# Reshaping a minibinder against a bacterial HEPN domain

One arginine stands out at this site on a bacterial HEPN domain-containing protein. It sits in a target helix, where the starting minibinder meets it with backbone hydrogen bonds, a valine and a glutamate.

Target sequence: MSAARILKMNRKDLQILAETRLSEAQALLKARKYSGAYYLAGYAVECALKACIAKQIKRYEFPDKKRVNDSYTHNLKDLLVLSSLNQALGDRCVADRTFRANWDLVTQWSEKSRYELADRAKTRELISAIMDSNSGVMPWVKQRW

Starting binder: QLPPEYQKPIEPDPETGGLKVLEPMLNDASARDVRALIRKAEELLAEGPAVEALRRNIRLLRRVLRIVEEEEAAAQ

Predicted complex (target, then binder):
Amino acid sequence: MSAARILKMNRKDLQILAETRLSEAQALLKARKYSGAYYLAGYAVECALKACIAKQIKRYEFPDKKRVNDSYTHNLKDLLVLSSLNQALGDRCVADRTFRANWDLVTQWSEKSRYELADRAKTRELISAIMDSNSGVMPWVKQRW
Amino acid sequence: QLPPEYQKPIEPDPETGGLKVLEPMLNDASARDVRALIRKAEELLAEGPAVEALRRNIRLLRRVLRIVEEEEAAAQ
Repeated sequence: MSAARILKMNRKDLQILAETRLSEAQALLKARKYSGAYYLAGYAVECALKACIAKQIKRYEFPDKKRVNDSYTHNLKDLLVLSSLNQALGDRCVADRTFRANWDLVTQWSEKSRYELADRAKTRELISAIMDSNSGVMPWVKQRW
Repeated sequence: QLPPEYQKPIEPDPETGGLKVLEPMLNDASARDVRALIRKAEELLAEGPAVEALRRNIRLLRRVLRIVEEEEAAAQ
């Protein structure tokens, strides 16, 4: 039942996981473990967008097989579309160029980063784009998850 | 002359390195204005101790500059 595996964690579990992964990324950054911090920070955003998708599935009452299968992706732009947030994203990007710059940077992350080395500069830049209180991606997603 | 609240130094967030003070200015800034902000930030970096948060802010401003340049080119 591969389609059912995307739903093994509910919306609340995914919210908790996103916050946990981001907290762990910050701890690794403080410990100068940059590659682990980089990977977990991007993964936190993936979890947060999956929480938004889980929210939409509950809204429809009957999950669409295609929608469930499509949510197996790790591509953050695809997850954003599946979460039905693309209009809200566009509106925010027009209103806030810093947010657009942060979103553009964050979407360059992929799960393949677990096979890559990241340095301090790359890691701190990603975490800044995710966490910034005014224009960070994570605060924005959390208002909608 | 910029209002007093915009004359303060760029002030990075110690945990994230984000820009806190100038974000409202960036939404209405021209490419010329963003280039001037980058020059100011580079002068601050050259005059004082190297601060990684300031370097990240400069990298962010360069990403914003590309967005503004794109918008200006599209408007021509």

That arginine is R97, and the site also includes the target's R100, R120, R124 and E125. All structures and outcomes here come from computation, with no affinity measured. Each mutant alters the binder and is compared with the reference, the best design so far.

## Mutant 1

Problem: R63, in binder helix 3, forms a salt bridge with target E125, hydrogen-bonds to the backbone of A101 and lies against L105. Does the R63->Y mutant hold the target more tightly?

Solution: Seemingly not; its predicted grip loosens sharply, and no reliable pose emerges. Tyrosine lacks the positive charge that probably anchors this position to E125.

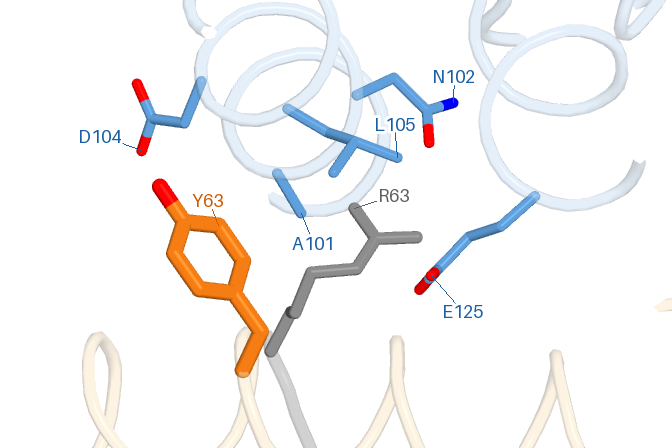
R63->Y overlaid on the reference pose near target A101, L105 and E125, with the old side chain gray, the new one orange and target residues blue. Each close-up shows one of several predicted models, with close polar atoms joined by dashes; a bond that most other predictions lack is treated as absent in the text.

## Mutant 2

Problem: Binder L60 rests on target T98, one helical turn from the R63 link to E125. How does L60->I/R63->E change affinity?

Solution: It probably lowers it greatly, leaving the pose uncertain. A glutamate facing E125 could turn attraction into repulsion, though the isoleucine may also contribute.

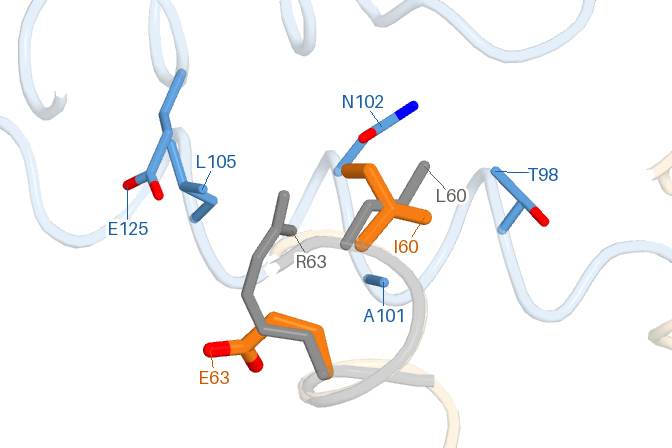
L60->I/R63->E with target T98, A101, L105 and E125.

## Mutant 3

Problem: E71, late in binder helix 3, forms a salt bridge with target R97. Does E71->K damage the interface?

Solution: Yes, binding likely suffers badly, and the binder cannot be placed with confidence. Lysine presumably brings an unwelcome positive charge close to R97.

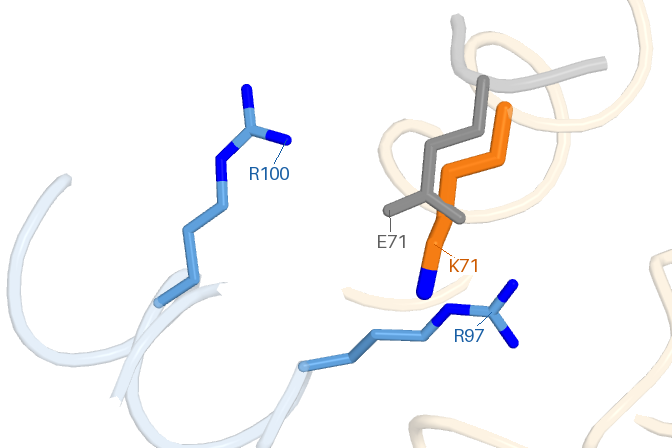
E71->K overlaid on the reference pose beside target R97 and R100.

## Mutant 4

Problem: L26, in binder helix 1, hydrogen-bonds through its backbone to target R97. E52, in helix 3, only grazes target R120, A121 and R124. Does L26->P/E52->D give a tighter hold?

Solution: Seemingly yes; predicted binding improves, and this becomes the reference. In a shifted pose, binder D52 forms a salt bridge with R120, while P26 hardly reaches R97. Binder N27 gains a hydrogen bond to the target's V94 backbone, and binder E23 leaves target T98. The new charge pair may help, but neither mutation is tested alone.

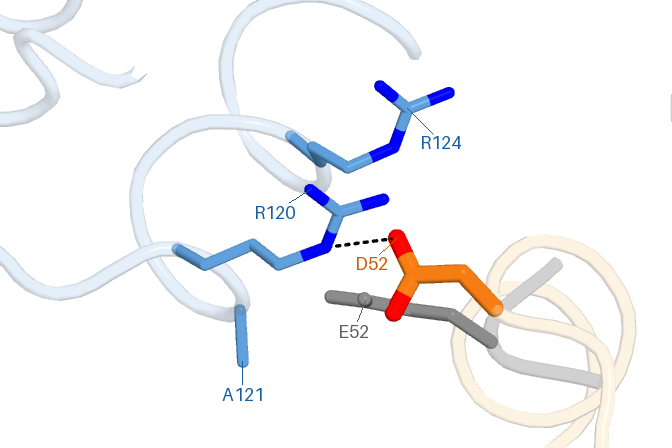
E52->D with target R120, A121 and R124.

## Mutant 5

Problem: Binder D52 now pairs with target R120, and binder E71 with target R97. What does D52->N/E71->K do to affinity?

Solution: It probably falls steeply, with no dependable pose. Both acids are gone, but E71->K alone had a similar effect earlier, so the cost of the asparagine is unknown.

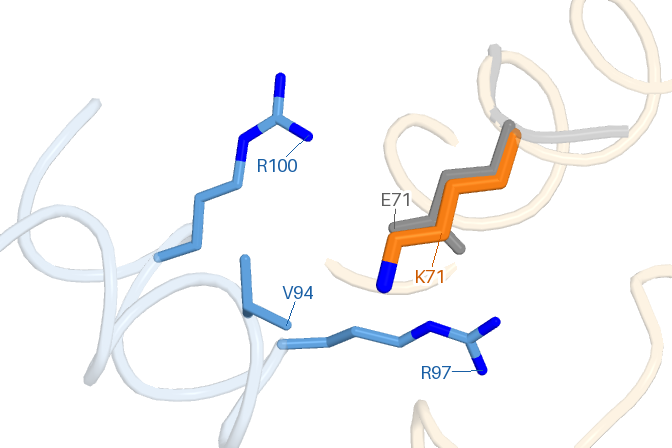
E71->K overlaid on the reference pose near target V94, R97 and R100.

## Mutant 6

Problem: D28, in binder helix 1, only brushes target R97. Is D28->N harmful to the interface?

Solution: No, binding likely holds, and the reference stays. N28 makes the same faint contact, which suggests that a charge here matters little.

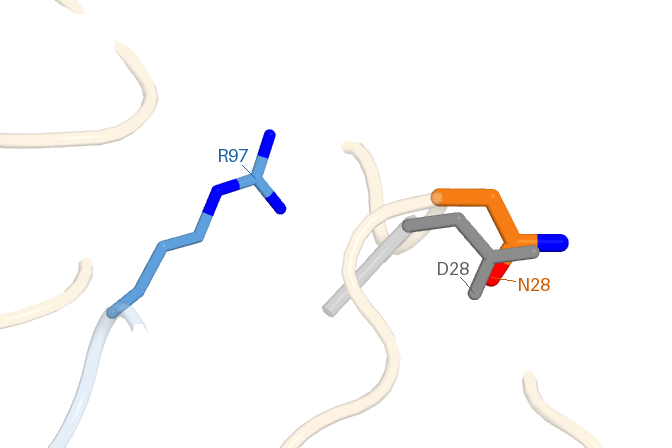
D28->N beside target R97.

## Mutant 7

Problem: A29, in a binder loop, makes a backbone hydrogen bond to target R97. V64, in helix 3, lightly touches target R97, T98 and A101. Does A29->W/V64->Y strengthen the grip?

Solution: Seemingly not; the modelled grip is far weaker and the pose unresolved. Large rings replacing small side chains may crowd the area around R97, though either could be responsible.

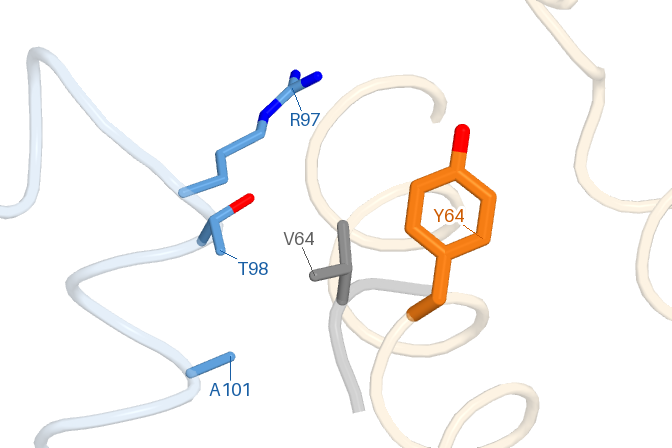
V64->Y overlaid on the reference pose near target R97, T98 and A101.

## Mutant 8

Problem: R56, in binder helix 3, lies against target R124, E125 and S128, with its positive charge close to that of R124. How does R56->D affect affinity?

Solution: It probably raises it, and this mutant becomes the reference. D56 forms a salt bridge with R124 as the pose shifts. Binder D52 now leans on R124 too, while binder R59 gains contact with target A121 and loses its salt bridge to E125. Turning repulsion into attraction is the likely reason for the gain.

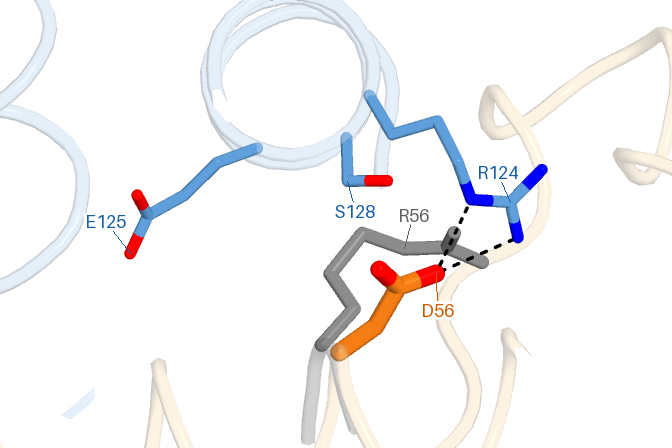
R56->D with target R124, E125 and S128.

## Mutant 9

Problem: Binder D28 skims target R97, and I67, in binder helix 3, nestles against target R100 and A101. Does D28->Y/I67->K hurt the interface?

Solution: Yes, binding likely suffers heavily, and no convincing pose is found. Lysine would put a positive charge beside R100 in place of a nonpolar contact, although the tyrosine's share is unknown.

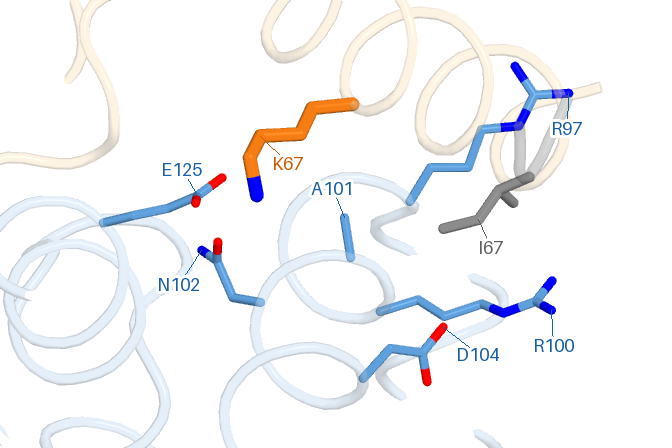
I67->K overlaid on the reference pose near target R97, R100 and A101.

## Mutant 10

Problem: The backbone of binder A29 bonds to target R97, while binder R63 engages target A101, L105 and E125. Does the A29->P/R63->A mutant cling more firmly?

Solution: Seemingly not; predicted binding is much weaker. The binder adopts a different pose, with P29 against target R114 and A63 making no lasting contact. Proline restricts the backbone and alanine lacks arginine's reach and charge, so either might unseat the binder.

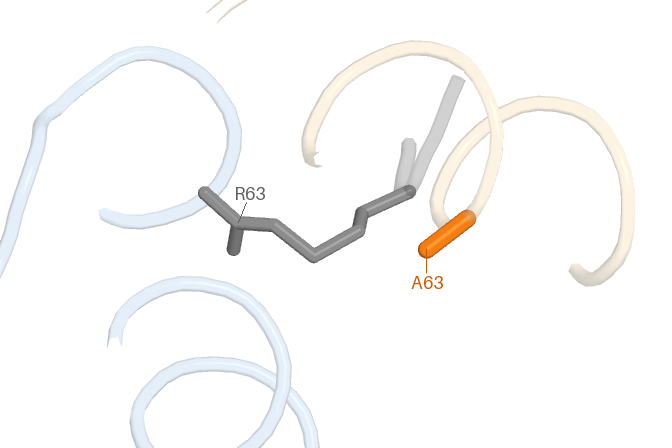
R63->A with the earlier binder overlaid on the new pose, and no target residue near enough to draw.

## Mutant 11

Problem: E23, in binder helix 1, has no steady target contact. Binder D52 pairs with target R120 and rests on R124. How does E23->P/D52->E alter affinity?

Solution: It probably leaves it about unchanged, so the reference stays. P23 grazes target N134, and E52 forms salt bridges with R120 and R124, but binder E71 loses a salt bridge to target R100. These changes may offset each other, and either acid seems workable at 52.

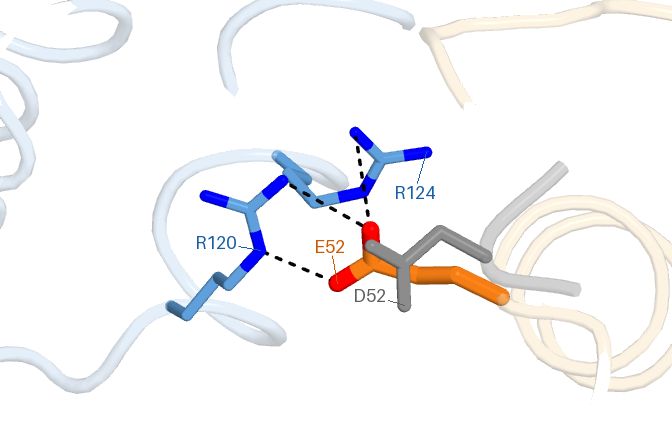
D52->E with target R120 and R124.

## Mutant 12

Problem: Binder L60 sits on target T98, and binder R63 spans target A101, L105 and E125. Does L60->H/R63->F damage the interface?

Solution: Yes, a large loss of binding is likely, with no trustworthy pose. Like tyrosine, phenylalanine cannot supply the salt bridge to E125. The histidine's effect cannot be separated out.

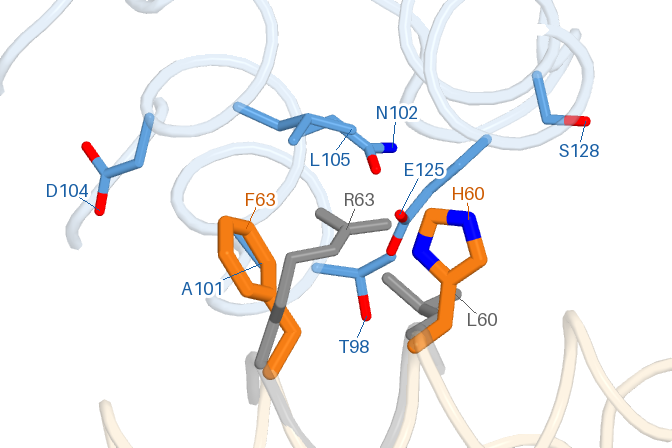
L60->H/R63->F overlaid on the reference pose near target T98, A101, L105 and E125.

## Mutant 13

Problem: Binder D56 makes a salt bridge with target R124. Does D56->W hold the target more tightly?

Solution: Seemingly not; the predicted hold slackens considerably. W56 lies against R124 in a shifted pose. Binder R59 regains its salt bridge to target E125 but leaves A121, and binder E71 loses its bridge to target R100. Aromatic contact appears a poor substitute for an opposite charge here.

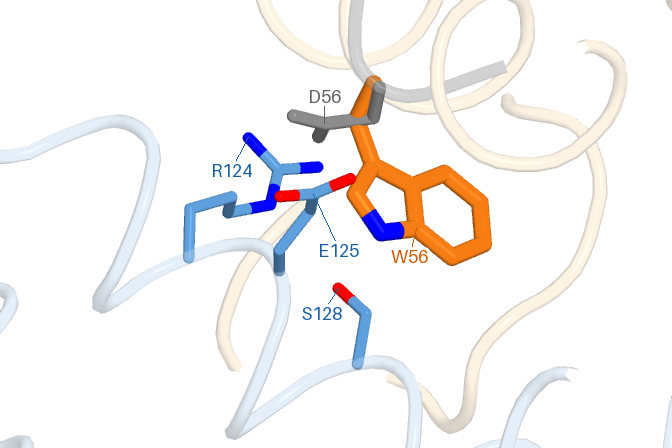
D56->W with target R124, E125 and S128.

## Mutant 14

Problem: R59, in binder helix 3, rests against target A121 and E125. How does R59->E change affinity?

Solution: It probably lowers it markedly. The pose shifts, and E59 sits close to the like charge of E125. Repulsion is the plausible cause: this part of the target carries a negative charge among its arginines.

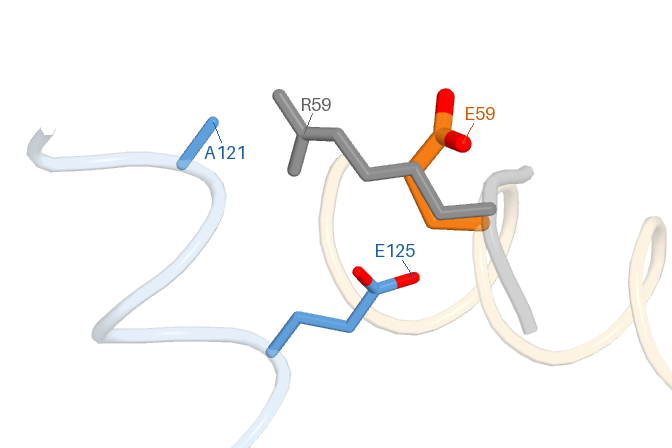
R59->E with target A121 and E125.

## Mutant 15

Problem: Binder A29 offers its backbone to target R97, and binder I67 contacts target R100 and A101. Does A29->P/I67->Y impair the interface?

Solution: Yes, binding likely suffers severely, and the placement is uncertain. Proline may distort the loop, or tyrosine may fit poorly against R100 and A101. Neither is tested alone.

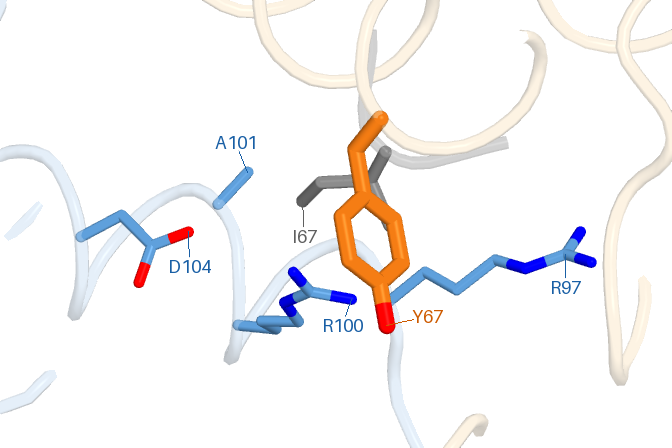
I67->Y overlaid on the reference pose near target R97, R100 and A101.

## Mutant 16

Problem: Binder R63 bonds to target E125 and the A101 backbone, while its neighbor V64 just reaches target R97, T98 and A101. Does R63->K/V64->L tighten the grip?

Solution: Seemingly not; the computed grip is far looser, with no credible pose. Lysine keeps the charge but lacks arginine's broad hydrogen-bonding group, which may be needed to engage E125 and A101 together. The larger leucine could also be responsible.

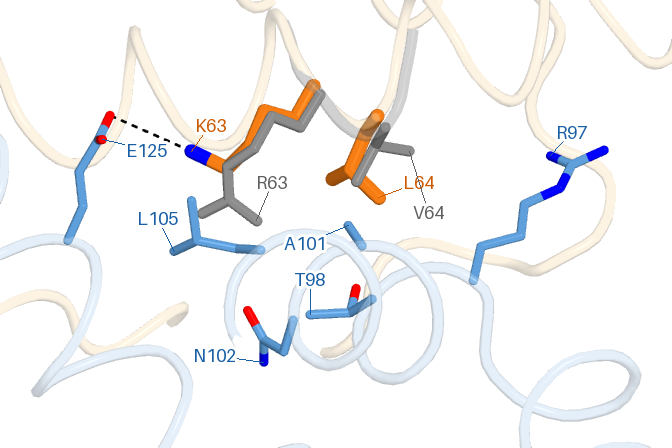
R63->K/V64->L with target R97, T98, A101, L105 and E125.

## Mutant 17

Problem: Binder P26 makes only faint contact with target R97, and binder R59 lies against target A121 and E125. What does P26->L/R59->L do to affinity?

Solution: It probably raises it, making this the new reference. The pose shifts, the restored L26 recovers its backbone hydrogen bond to R97, and L59 rests on E125. Binder D52 adds a salt bridge to target R124, while binder E23 nears the like charge of target D132. Binder N27 loses its bond to target V94, and binder E71 its bridge to target R100. The recovered hydrogen bond or the removal of a positive charge near the target's arginines may help, but the mutations cannot be credited separately.

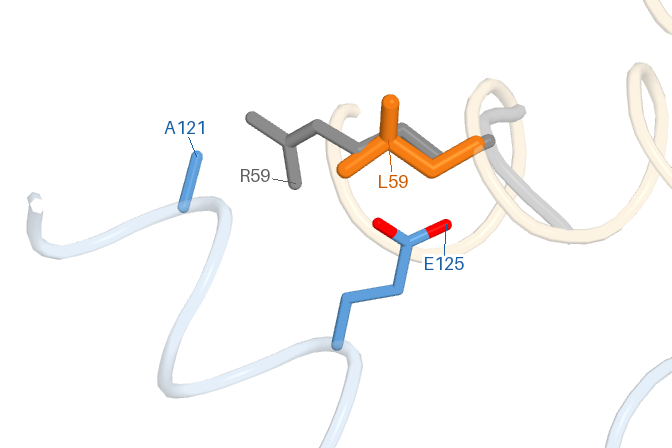
R59->L with target A121 and E125.

## What this target wants

Mutant 17 is the best design overall, with a confidently modelled interface and much better predicted binding than the start. It carries E52->D/R56->D/R59->L.

Final binder: QLPPEYQKPIEPDPETGGLKVLEPMLNDASARDVRALIRKAEELLAEGPAVDALRDNILLLRRVLRIVEEEEAAAQ

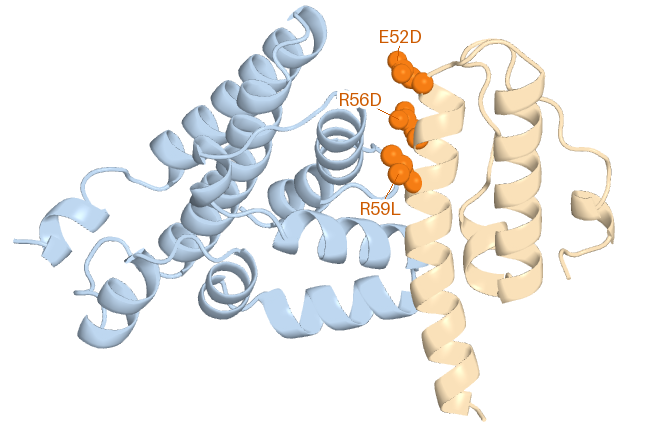
The final complex, with the target pale blue, the binder pale orange and side chains that differ from the start as orange spheres.

The predictions favor acids facing the target's arginines: an aspartate or glutamate at binder 52 for R120 and R124, D56 for R124, and E71 for R97. Binder E70 also pairs with target R100, though it is never varied. Opposite target E125, they favor keeping binder R63, which also reaches target A101, N102 and L105. Position 59 accommodates leucine or arginine.

The favored design surrounds target R97 with hydrogen bonds from the backbone of binder L26, N27 and A29. Nonpolar side chains complete the interface, with binder L60 on target T98, I67 on R100 and A101, and V68 on R97.

The predictions argue against like charges at binder 56, 59 and 71, tryptophan at 56, and replacing R63. Substitutions at 29, 60, 64 and 67 also warrant caution, although they appear only in double mutants.